The starting design was a 94-residue helical minibinder, modelled with its first two helices lying against the N-terminal region of free methionine-R-sulfoxide reductase.

Starting design: QIKIDKLDIELDDEDREIIEEYAKLYMQIASVIKQRKNKKSAKKALKMLRENFAEMIAERIGKYREKKTGIKDEDLIKYLKEQLLKRFEEYDEQ

Target: MFSFSDNDLQHLPRNLQSLIADDDNLISVLANTSALLNQQLTDINWVGFYLLNAQNILTLGPFQGKIACTRIAVGKGVCGQAVAQNRILRIDNVHQFEGHIACDSASNSEIVLPLHKNGEIIGVLDIDSPHFARFTEQEQTILAECITILEQHLSTLP

Modelled complex:
Amino acid sequence: MFSFSDNDLQHLPRNLQSLIADDDNLISVLANTSALLNQQLTDINWVGFYLLNAQNILTLGPFQGKIACTRIAVGKGVCGQAVAQNRILRIDNVHQFEGHIACDSASNSEIVLPLHKNGEIIGVLDIDSPHFARFTEQEQTILAECITILEQHLSTLP
Amino acid sequence: QIKIDKLDIELDDEDREIIEEYAKLYMQIASVIKQRKNKKSAKKALKMLRENFAEMIAERIGKYREKKTGIKDEDLIKYLKEQLLKRFEEYDEQ
């Protein structure tokens, strides 16, 4: 089975910029971002977005992967903690994370990046892997660049 | 289809698989870009996409051949990148 190279990650932000430029629909932007990440990242089993609703609950948004939790409270799980702390959480072993929510039993590591619009957190990008310590510091930096591109694009939407 | 048989380079089966699989992703993204109403934006995005994909493919093939031969052929990588840019540009203009 063919897989893309880890070296391709250096090109991921530019590919994302090309893909989403002038797309004025939040859902399609997030859906195709999830698809691009799922196609270019190796050794992941889930990638997608959770979006905060009016009740401040993370609600399942566009994603690639198996069936997932539909609601996550702020402060719960890696995603809820990333929102509560408003920072990237990179977890080498999800089974050692206090309060872990096991929506997919095949996941062993996870990275969650907050997503902002106009300075306010609106959700998270969540990526899971069946491997331990799948996400390195270098990959976190590249994914953070992707989030910056997304946030800049979202600032242009109504 | 990207016309890989027009590349002026001898390609083995692994070279061809690499080019074909990256080209599939290229074509998926390019199809989204081509649907844009803003044609200046689309042309700019396609140019950036061609350059990025030609680089990714050339780097991947260069690394594969270095592992196989023990030699990093920088001239081949540069030439392959140039040839791929031409094939992607021809595809985009169809």

Binder helix 1 ran from target F2 and F4, in an N-terminal loop, to target S18 and L19. Binder R36, in the following loop, hydrogen-bonded to the target backbone, and helix 2 gathered several side chains around target H11. All structures and effects on binding described here came from prediction, not from laboratory measurement.

E21→K, in binder helix 1, was predicted to leave the binder holding the target less tightly. The glutamate had rested against target F2, whereas the lysine found no lasting partner, and binder R60 let go of target S3 and S5. A looser hold on the N-terminal loop may have outweighed small gains elsewhere. The starting sequence remained the working design.

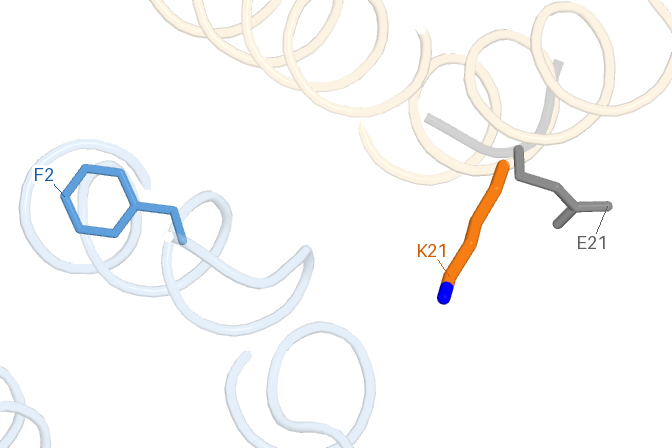
Binder E21→K beside target F2, with the old side chain in gray, the new one in orange and target residues in blue. Each close-up shows one of several predicted models, with close polar atoms joined by dashes; a bond that most other predictions lack is treated as absent in the text.

The F53→W mutant seemed, in the model, to bind less strongly than the working design. In helix 2, the phenylalanine had only grazed target N15, while the tryptophan packed against target F4 and N15 and hydrogen-bonded to the latter. Binder E17 lost target F2, but the contacts did not clearly explain the decline.

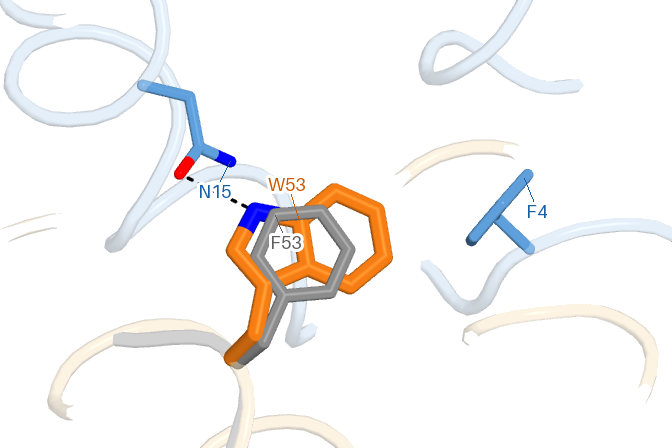
Binder F53→W with target F4 and N15.

With E51→N/M56→V in helix 2, the modelled complex seemed more loosely bound. Position 51 made no stable target contact in either form. M56 had spanned target D8 and H11, but the shorter valine reached only H11, and binder I29 slipped off target L19. Reduced reach was a plausible cause, though the mutations were not tested separately.

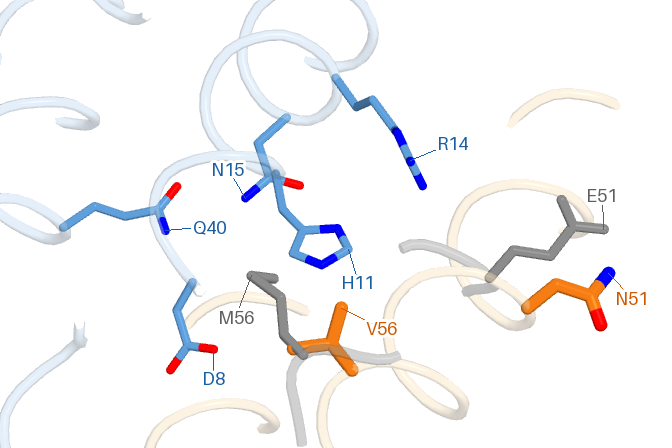
Binder E51→N/M56→V with target D8, H11, R14, N15 and Q40.

The Y22→M mutant was predicted to gain affinity and became the working design. At this helix 1 position, methionine kept the packing against target F2, F4 and D8 while giving up the tyrosine's hydrogen bond to D8. Binder L25 traded target Q39 for L36, and binder L49 and F53 settled against target S18 and N15, respectively. A slimmer, flexible side chain may have let both helices seat better.

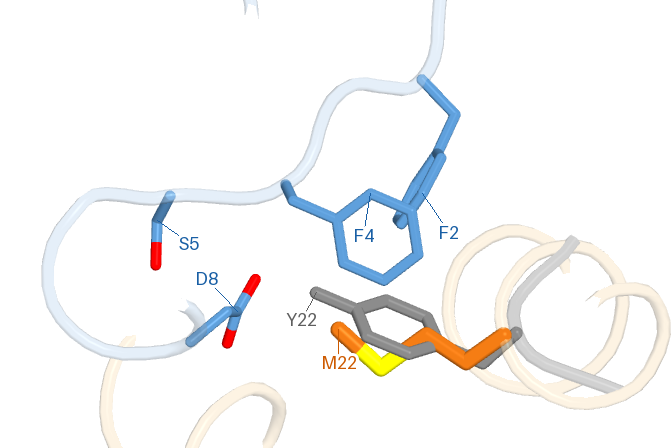
Binder Y22→M with target F2, F4, S5 and D8.

E17→Q, in helix 1, left predicted binding about as tight as before and was not kept. Glutamine lay against target F2 as the similarly sized glutamate had, suggesting that this contact did not need a negative charge.

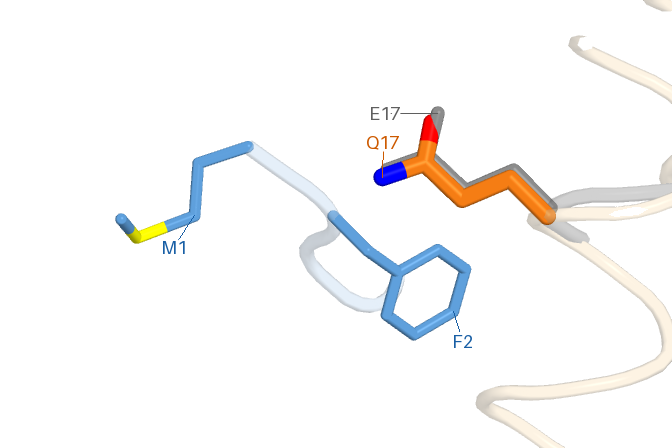
Binder E17→Q with target M1 and F2.

The E55→N/M56→L mutant was computed to bind far less strongly than the working design. In helix 2, position 55 lost target H11, and leucine touched only H11 where M56 had by now covered target F4, D8 and H11. Binder R36 also lost backbone hydrogen bonds. This again hinted that methionine's long, unbranched chain suited position 56, though E55→N could have shared the blame.

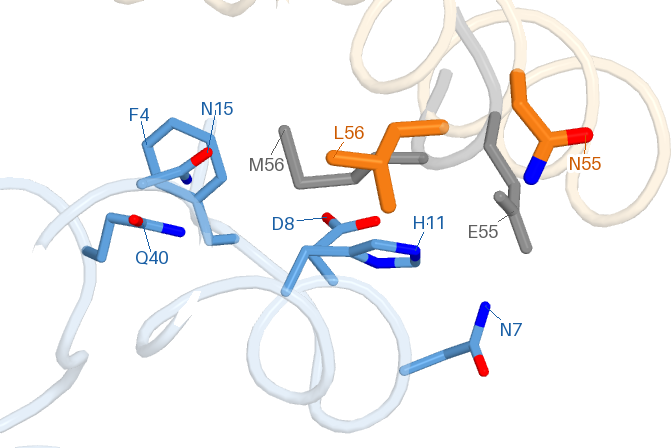
Binder E55→N/M56→L with nearby target residues, including F4, D8 and H11.

With A45→S/M48→D in helix 2, the predicted complex seemed more tightly bound, and both mutations joined the working design. Alanine had brushed target S18, and serine brushed both S18 and A21. Position 48 gave up packing against target Q17 for glancing contact with target R14 and S18. An aspartate near that arginine may have been electrostatically favorable, but no salt bridge appeared, and neither mutation could be credited alone.

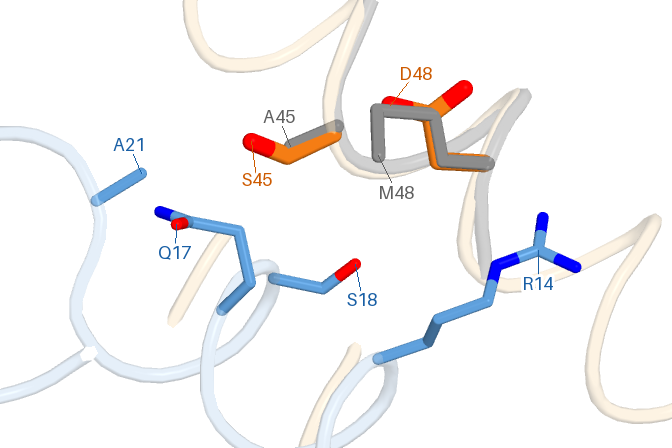
Binder A45→S/M48→D with target R14, Q17, S18 and A21.

The E21→K/E59→S mutant was predicted to suffer a large loss of affinity. The lysine only skimmed target F2, where glutamate had packed, and the serine in helix 2 dropped E59's hydrogen bond to target H11. Binder I18 picked up target F2, but binder M56 left target F4. Weakening two parts of the interface at once may have been the problem.

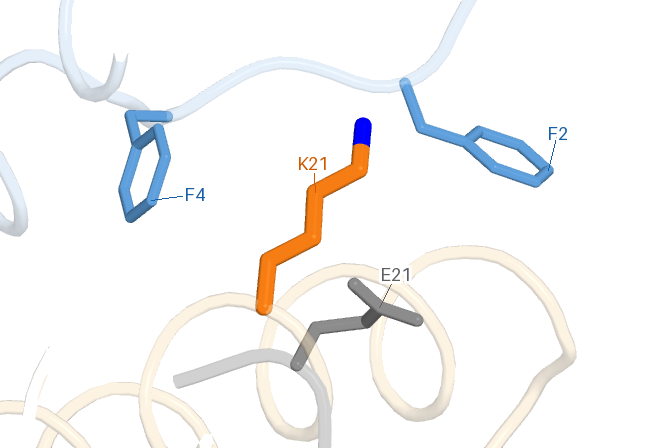
The E21→K mutation of the binder's E21→K/E59→S pair, with target F2.

E21→K alone, made on the current working design, left modelled binding about as tight and was not adopted. This time the lysine stayed against target F2, presumably through its methylene groups. Set beside its cost in the starting design, this suggested that keeping the contact mattered more than the charge, and that the rest of the binder determined whether lysine could keep it.

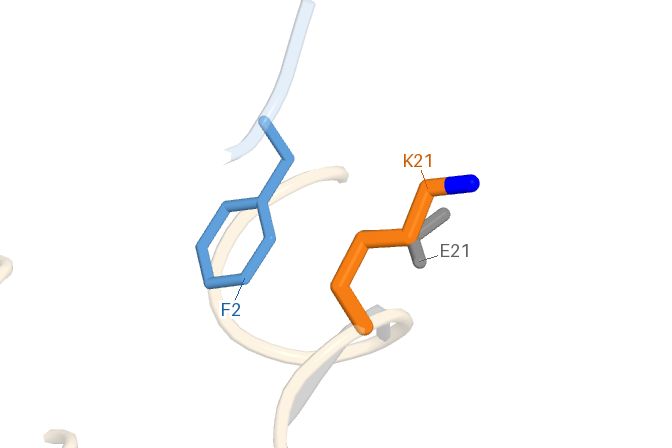
Binder E21→K with target F2.

The A23→V mutant seemed, by prediction, to bind far less strongly than the working design. Neither side chain at this helix 1 position held a contact with the target, yet binder M22 lost target F2, and binder L25 and M56 both lost target F4. Valine is bulkier and less suited to helices than alanine, so it may have disturbed the binder's own packing and displaced its neighbors.

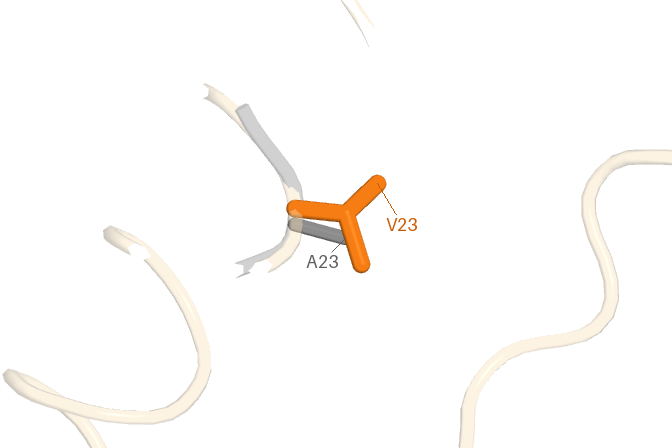
Binder A23→V, with no target residue close enough to be drawn.

With E21→D/D48→H, the computed complex seemed much more loosely bound. Aspartate at position 21 still met target F2. Histidine at 48 stayed marginally in touch with target S18 but no longer with R14, and binder M56 came off target F4. Removing the negative charge near R14 may have contributed, although these modest changes did not fully explain so large a drop.

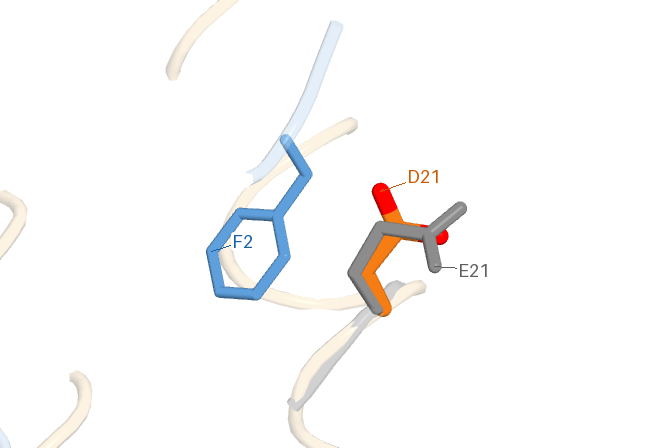
The E21→D mutation of the binder's E21→D/D48→H pair, with target F2.

The R36→F/L49→R mutant was expected to lose a great deal of affinity. R36 had hydrogen-bonded to the backbone of target S18 and A21, and L49 in helix 2 had leaned on S18; neither replacement engaged the target consistently. Binder N52 and E59 also lost hydrogen bonds to target H11. Phenylalanine cannot replace arginine's hydrogen bond donors, and R49 put a charge at a packing position, so either could have unseated the binder.

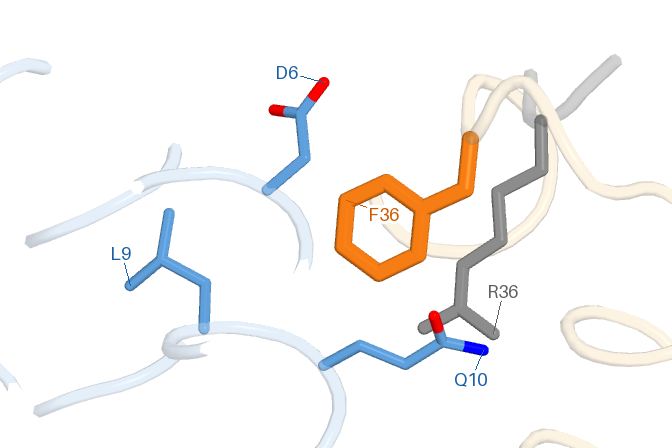
Binder R36→F with target D6, L9 and Q10, the old binder laid onto the new pose.

R36→M/N38→Y, both in the loop after helix 1, left the binder much less tightly bound in the prediction. R36's hydrogen bonds to the target backbone disappeared, as did one from N38 to target D22. Both new side chains simply rested against D22, and such largely hydrophobic packing was probably a poor substitute for hydrogen bonding at an acidic loop.

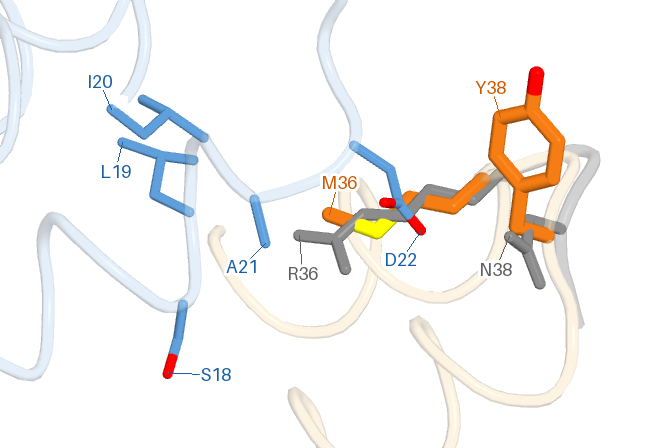
Binder R36→M/N38→Y with target S18, L19, I20, A21 and D22.

The E59→S mutant appeared in the model to bind about as strongly as the working design, which stayed unchanged. Serine exchanged the hydrogen bond to target H11 for one to target N7, perhaps an even trade. E59→S and E21→K were thus each tolerated alone on this background but costly together, when serine had found no new partner.

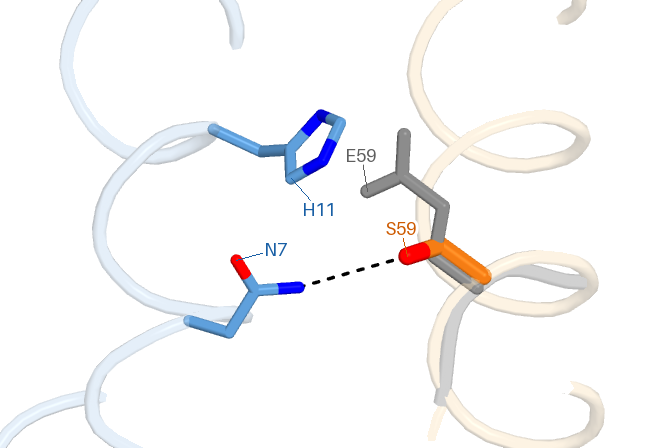
Binder E59→S with target N7 and H11.

With I18→V/R36→W, the modelled complex seemed more loosely bound. Valine in helix 1 made firmer contact with target F2 than isoleucine had. Tryptophan spread across target L19, I20, A21 and D22 but formed none of arginine's backbone hydrogen bonds. Broader packing apparently did not repay their loss, although a cost from I18→V could not be excluded.

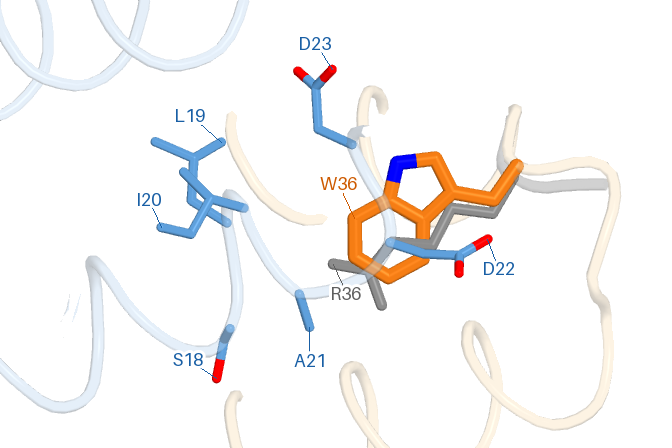
The R36→W mutation of the binder's I18→V/R36→W pair, with target S18 through D23.

The E21→L/K63→E mutant was predicted to lose affinity sharply. Leucine did not keep position 21 on target F2. At position 63 in helix 2, glutamate preserved lysine's packing and hydrogen bond with target N7 but brought a negative charge close to target D8. Binder E14 gained target F2, while binder M22 and M56 lost target F2 and F4, respectively. Repulsion, lost packing or both could have been responsible.

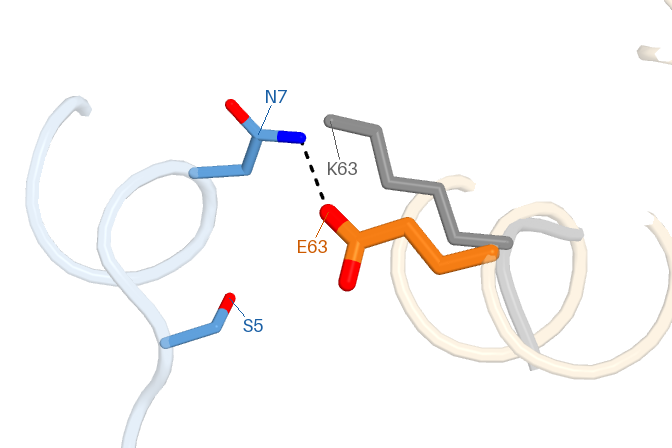
The K63→E mutation of the binder's E21→L/K63→E pair, with target S5 and N7.

Y79→K left computed binding about as tight as before and was not carried forward. Neither tyrosine nor lysine at this helix 3 position had a lasting contact with the target, consistent with a site outside the interface.

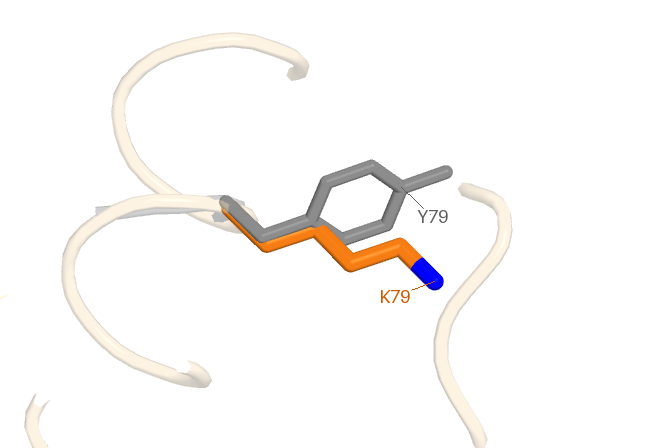
Binder Y79→K, with no target residue near enough to be shown.

The best design overall carried Y22→M/A45→S/M48→D. It was predicted to bind far better than the starting design, and its interface was modelled with confidence.

Final design: QIKIDKLDIELDDEDREIIEEMAKLYMQIASVIKQRKNKKSAKKSLKDLRENFAEMIAERIGKYREKKTGIKDEDLIKYLKEQLLKRFEEYDEQ

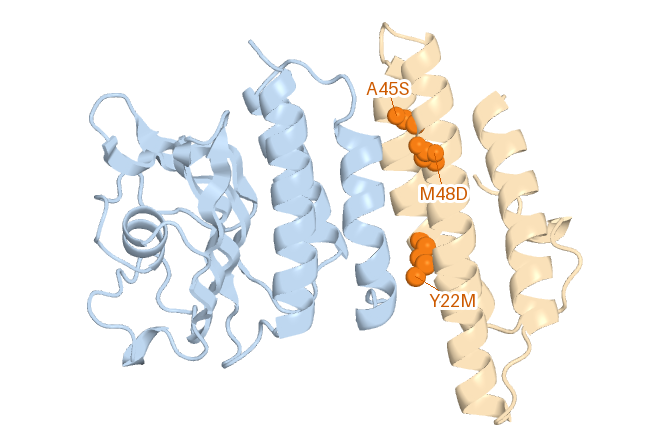
The whole final complex, with the target in pale blue, the binder in pale orange and the side chains that differ from the start as orange spheres.

Taken together, the predictions favored a binder that covered target F2 and F4 with flexible, nonpolar side chains: M22, L25 and M56, flanked by the aliphatic portions of E17 and E21. Methionine in place of tyrosine at 22 was the only gain traced to a single mutation, and most of the large losses separated M56 from target F4. Along the target helix, the favored design placed polar N52, E55 and E59 around target H11, and hydrophobic I29, V32, I33 and L49 against target S18 and L19. It also matched charges, with R60 and K63 near target D8, and D48, introduced together with S45, near target R14. Around target A21 and D22, the predictions favored hydrogen bond donors, supplied by binder R36, N38 and S41.

The changes to avoid, on these predictions, were extra bulk at binder positions 23 and 53 and, with less certainty because they came in pairs, branched replacements for M56, hydrophobic replacements for R36 and an acidic residue at 63. Added contacts did not reliably improve predicted binding, and mutations tolerated singly were not always tolerated together.